# Mutating a minibinder against a DUF4143 protein

The target is a DUF4143 domain-containing protein from Mycoplasmatota, and the sequence shown may be just one domain of it. Its binding site spans helices, strands and loops, mixing hydrophobic side chains with polar and charged ones.

Target sequence: MSDLNLYGLLFEGLVIRDLKVYAQANEAKVYHYQDYLDNELDAVIEFKNGEWCAIEIKLGLNQVEQAAKQLNKAIDAITRSKNKPPINKCIIVGFGNLVYKRKEDGIIVIPINALKD

Starting minibinder, 93 residues: SMPTNEEIAEALIKLIGPIIAPPKPDDDQLALMTLLVHALPAVRSGSEKAITKAFGKFSIDDLREFIKKYPKEKKNFEIVIQVAKEAKRILGL

Structure prediction before any mutation:
């Protein structure tokens, strides 16, 4: 396993931990989604009322275009199978200056400096 | 009295939640969320300089407008306002 793969796994773990703290404060649950059709989401936040947010986690902004394709594809497949669409679609990145919304698909890109401690 | 860093962090975490929950955030919500996301690590660092710099960037008027949109979060916004006012006093803003 290369050091870059390990670093990516470490970053994802730190983001998931922060999401769980945030979700707990808002009466929500965080889990990894994978189904038998190979649809996968890095994280799902599910609220008490059944609403949910779909999340992909990447290190940098250069991965946002591919992450958006993966996220939209997975959401379309999951929604088609009988679920409500997510109320938000998010890509969390390790570096960046601004929280912004992509015009073409409405995905919110959130920079988190999780390793800045 | 001023809130503790623990109370400030809890308020920020609870306010960051609306980034993921509310559908279709407008530009003002995204700008607020940018400030909240950067303020949390400043508070977690414990550095008074970092906290002052981060909280000096909030608009008090904008935070009060957000209370109108999110009245259930009023207590959390008031904590941010209190810290932002002190930060602006320190910075001479």
């Amino acid at each position: 396993m290369s050091d870059l793969n390990l670093y990516g796994l470490l970053f994802e773990g730190l983001v998931i931990r922060d999401l769980k703290v945030y979700a707990q404060a808002n009466e929500a649950k965080v889990y990894h989604y994978q189904d038998y059709l190979d649809n996968e989401l890095d994280a799902v936040i599910e609220f008490k009322n059944g609403e949910w947010c779909a999340i992909e986690i990447k290190l940098g902004l250069n991965q946002v275009e591919q992450a958006a394709k993966q996220l939209n594809k997975a959401i379309d497949a999951i929604t088609r199978s009988k679920n409500k669409p997510p109320i938000n679609k998010c890509i969390i990145v390790g570096f960046g200056n601004l929280v912004y919304k992509r015009k073409e698909d409405g995905i919110i890109v959130i920079p988190i400096n999780a390793l800045k401690d | 009295s001023m809130p503790t860093n623990e109370e400030i962090a809890e308020a920020l975490i609870k306010l960051i939640g609306p980034i993921i929950a509310p559908p279709k955030p407008d530009d003002d919500q995204l700008a607020l969320m940018t400030l909240l996301v950067h303020a949390l690590p400043a508070v977690r660092s414990g550095s008074e300089k970092a906290i002052t710099k981060a909280f000096g960037k909030f608009s008090i008027d904008d935070l009060r407008e957000f209370i109108k949109k999110y009245p259930k979060e009023k207590k959390n916004f008031e904590i941010v306002i209190q810290v932002a006012k002190e930060a602006k006093r320190i910075l001479g803003l």

The binder meets the site with its first two helices and the loop between them. Each design is made from, and compared with, the template, meaning the best design so far. All structures and binding outcomes here are predicted, and none is measured.

## 1. T34→S

Binder T34, in helix 2, rests against target L98 and V99 and hydrogen-bonds to the V99 backbone. Is T34→S predicted to bind better or worse than the template?

Worse, and no reliable pose emerges. Serine keeps the hydroxyl but lacks the methyl group, so threonine's packing probably matters.

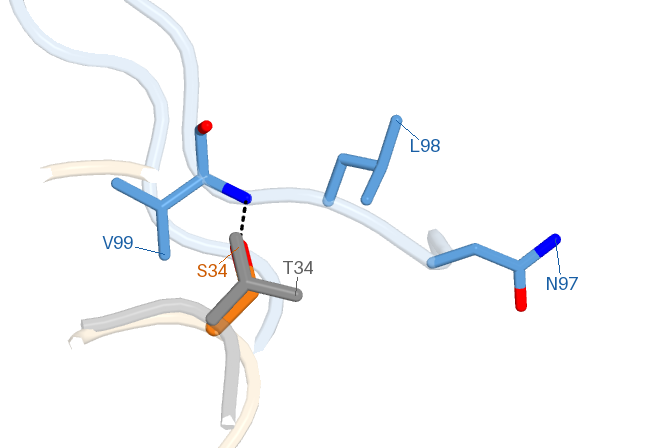
T34→S, with the old side chain in gray, the new one in orange, and target N97, L98 and V99 in blue. Here and below, any dashes link polar atoms that lie close in one sampled model; some don't hold up in repeat predictions, and the text doesn't count them.

## 2. H38→Y

Binder H38, in helix 2, hydrogen-bonds to the backbone of target N97. Does H38→Y weaken predicted binding?

Yes, it does, leaving the binder's placement uncertain. The longer tyrosine may be unable to reproduce histidine's hydrogen-bond geometry.

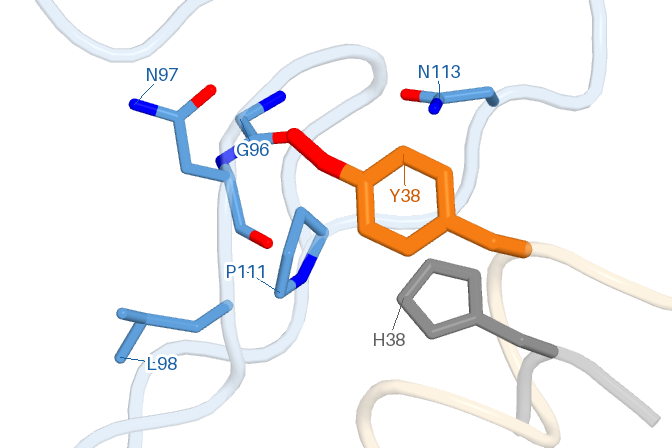
H38→Y near target N97, L98, P111 and N113.

## 3. I16→R

Binder I16, in helix 1, has no consistent contact with the target. Is modelled binding gained or reduced with I16→R?

Reduced, with no dependable pose. The contacts do not explain this result.

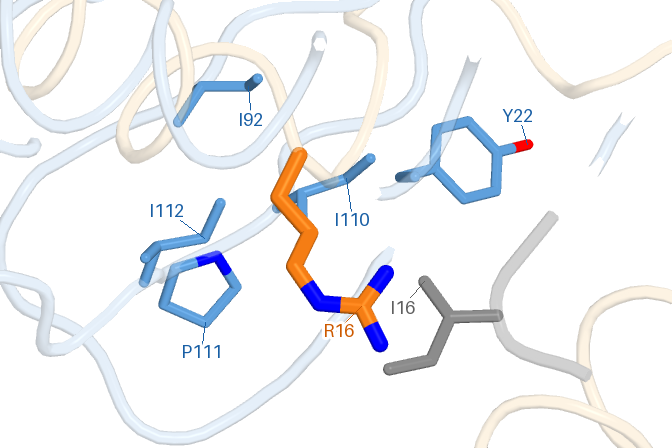
I16→R overlaid on the template's pose, with target Y22, I110 and I112.

## 4. A21→M and T34→E

Binder A21, in helix 1, sits against target F47, while T34 holds target L98 and V99. Should we expect better or worse binding from A21→M with T34→E?

Worse, and the new contacts are unresolved. Methionine may crowd F47, or glutamate may bring charge against hydrophobic residues, but the effects cannot be separated.

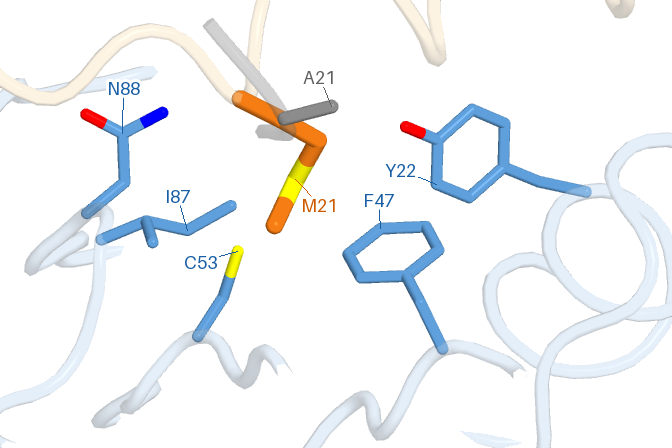
A21→M overlaid on the template's pose, with target F47, C53 and I87.

## 5. T34→I

Binder T34 offers target V99 both packing and a hydrogen bond. Does T34→I weaken computed binding?

Yes, and the complex becomes uncertain. Isoleucine keeps the branched shape but has no hydroxyl. Together with serine's result, this suggests that the position needs both features.

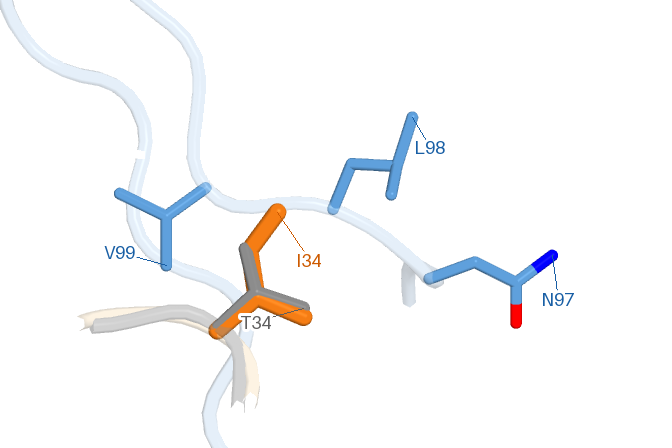
T34→I overlaid on the template's pose, with target N97, L98 and V99.

## 6. R44→L

Binder R44, in helix 2, forms a salt bridge with target D18. Does predicted binding rise or fall with R44→L?

It falls, and the binder cannot be placed reliably. Leucine has no charge to pair with aspartate, which likely explains the loss.

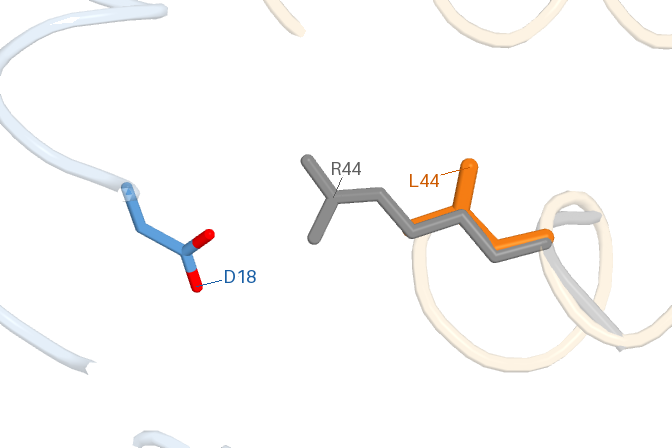
R44→L overlaid on the template's pose, with target D18.

## 7. G17→Q and I20→A

In helix 1, binder G17 and I20 make backbone hydrogen bonds to target Y22 and N88, respectively. Is G17→Q with I20→A predicted to bind better or worse?

Worse, with no clear binding arrangement. Glutamine might not fit where glycine does, or alanine might leave a gap. Neither mutation is tested alone.

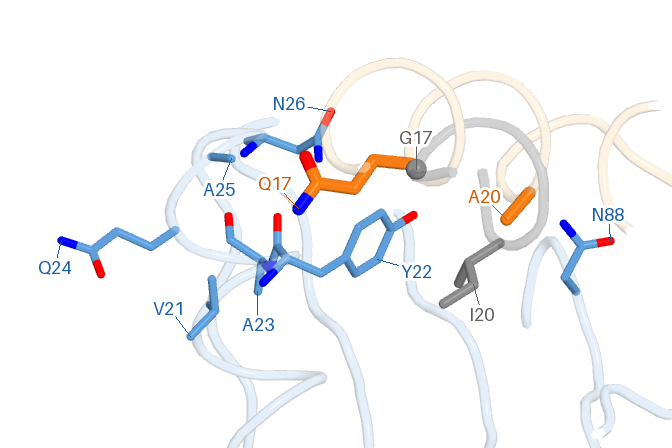
G17→Q and I20→A overlaid on the template's pose, with target Y22, A25 and N88.

## 8. K14→G and R44→Y

Binder K14, in helix 1, grazes target A25 and N26, while R44 pairs with target D18. Do K14→G and R44→Y weaken modelled binding?

They do, and the pose is unreliable. Losing the salt bridge would agree with design 6, though glycine could also loosen the helix.

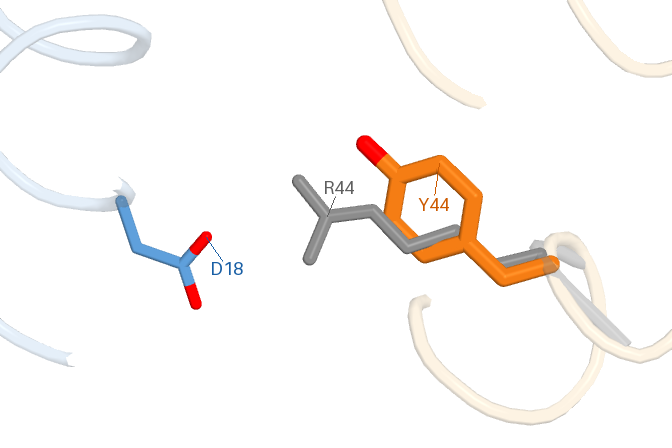
R44→Y overlaid on the template's pose, with target D18.

## 9. P25→Q and L30→Y

P25, in the binder's loop, leans on target I108, and L30, in helix 2, on target Y100. Is predicted binding gained or reduced with P25→Q and L30→Y?

Reduced, leaving no trustworthy contacts to inspect. Both replacements are larger and more polar, and either could disturb this hydrophobic packing.

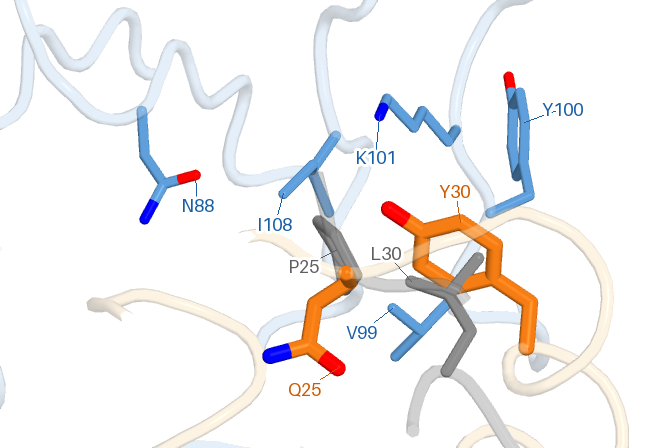
P25→Q and L30→Y near target Y100, K101 and I108.

## 10. P25→L

Binder P25 lays its ring against target I108. Would P25→L be expected to bind better or worse?

Worse, with the pose in doubt. Hydrophobicity alone seems insufficient, so proline's compact shape or backbone restraint may matter here.

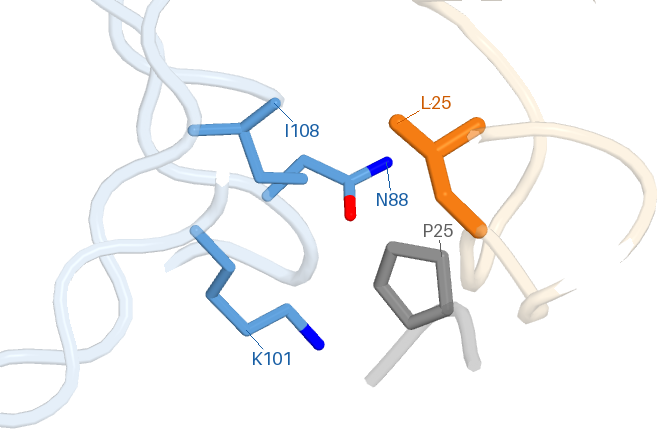
P25→L near target N88, K101 and I108.

## 11. K24→Q and T34→Y

K24, in the binder's loop, only brushes target N88 and K101, while T34 engages target L98 and V99. Do K24→Q and T34→Y weaken computed binding?

Yes, and no convincing complex forms. The bulky tyrosine is a plausible cause, given the other T34 results, but K24→Q may contribute.

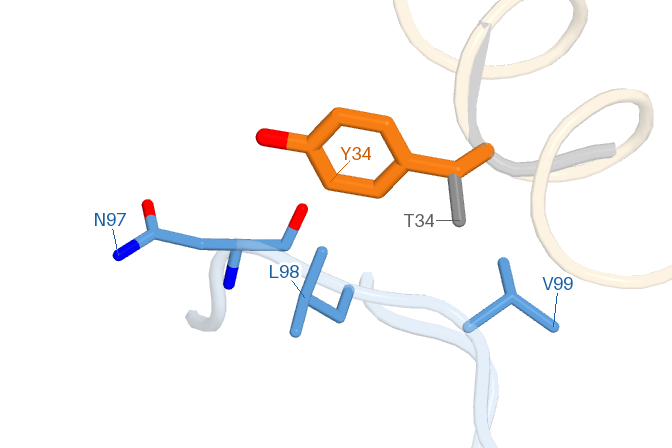
T34→Y overlaid on the template's pose, with target N97, L98 and V99.

## 12. I20→L and R44→Y

Binder I20 makes a backbone hydrogen bond to target N88, and R44 bridges to target D18. Is modelled binding gained or reduced with I20→L and R44→Y?

Reduced, with uncertain placement. Every design lacking R44 has fared worse, which points to the salt bridge, although leucine's own effect is unknown.

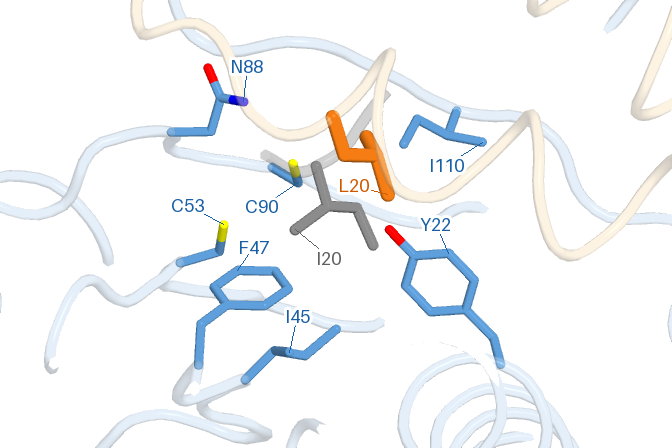
I20→L overlaid on the template's pose, with target F47, C53, N88 and I110.

## 13. P18→S and K24→D

The template is still the starting design, where P18 in helix 1 skims target Y22, and K24 skims target N88 and K101. Is P18→S with K24→D predicted to bind better or worse?

Far better, and this design becomes the template. D24 forms a salt bridge with target K101, plausibly turning repulsion between lysines into attraction. S18 still makes only slight contact with Y22, though removing proline may steady the helix. The gain cannot be assigned to either mutation alone.

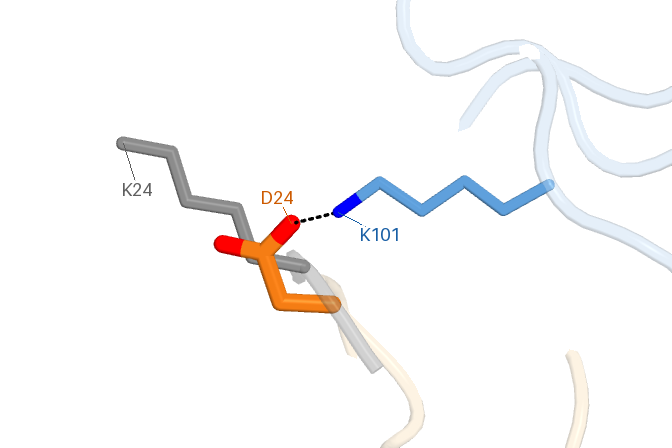
K24→D beside target K101.

## 14. K14→R and D24→E

In this template, binder K14 rests on target A25, and D24 pairs with target K101. Do K14→R and D24→E weaken predicted binding?

No, it looks about the same, and the template stays. R14 still meets A25 and E24 keeps the salt bridge, although binder G17 loses its backbone hydrogen bond to target Y22. Both mutations preserve charge, which may explain the tolerance.

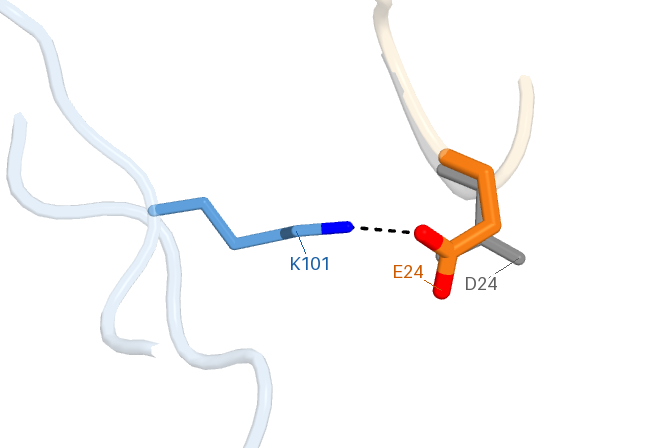
D24→E beside target K101.

## 15. K14→L

Binder K14 lies against target A25. Is computed binding gained or reduced with K14→L?

Gained, so L14 joins S18 and D24 in the template. Leucine keeps the A25 contact and also reaches target Y22. A methyl group and an aromatic ring probably suit a nonpolar partner better than lysine or arginine.

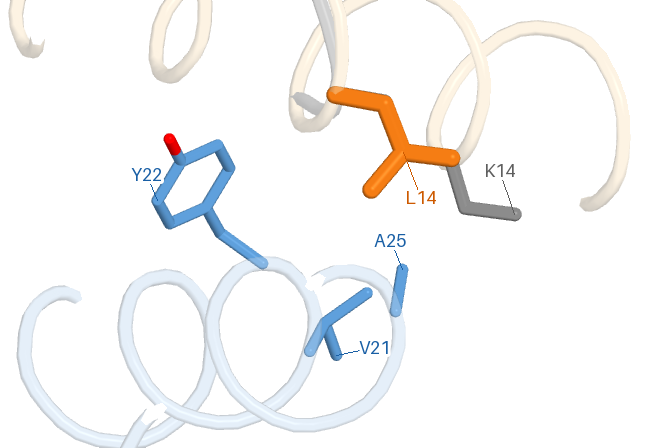
K14→L near target V21, Y22 and A25.

## 16. P22→T

P22, in the binder's loop, makes a backbone hydrogen bond to target N88. Should we expect P22→T to bind better or worse than the template?

Far better in the prediction, and the mutation is kept. T22 retains that bond, and the contacts change elsewhere. Binder I20 now packs against target C53, binder M33 meets target I110, and binder P25 gains a backbone hydrogen bond to target K101. Binder V37 loses contact with target V99, while binder R44 is no longer close to the like-charged target R17. Releasing proline's restraint may let the loop and both helices settle more favorably.

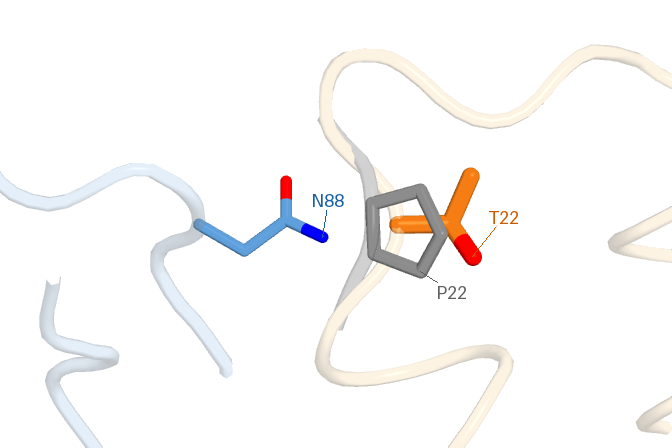
P22→T beside target N88.

## What the target wants

The best design overall is design 16, which carries K14→L, P18→S, P22→T and K24→D and is predicted to bind far better than the start.

Final sequence: SMPTNEEIAEALILLIGSIIATPDPDDDQLALMTLLVHALPAVRSGSEKAITKAFGKFSIDDLREFIKKYPKEKKNFEIVIQVAKEAKRILGL

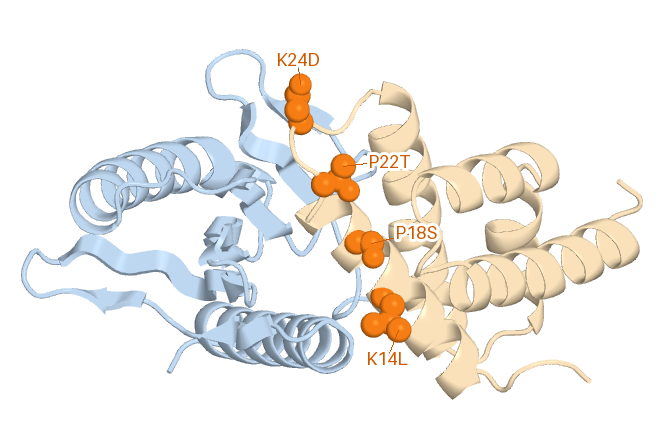
The final complex, with the target in pale blue, the binder in pale orange, and side chains that differ from the start as orange spheres.

The predictions favor broad hydrophobic packing supported by well-placed polar groups. In helix 1, they favor leucine at binder position 14, against target V21, Y22 and A25. Nearby, binder I20 covers target C53 and I110, and the small A21 meets target F47.

In the binder's loop, they favor threonine over proline at 22, but proline at 25, against target I108. An acidic residue at 24 appears to suit target K101, though its benefit is not separated from that of serine at 18.

In helix 2, binder L30, M33 and V37 supply nonpolar packing. The predictions favor threonine at 34 and histidine at 38, which bond to the backbones of target V99 and N97, and arginine at 44, opposite target D18.

They argue against replacing binder P25, T34, H38 or R44 with the residues tried, and against arginine at 16. The mutations at 17, 20, 21 and 30 fare worse only in pairs, so the case against each is less certain.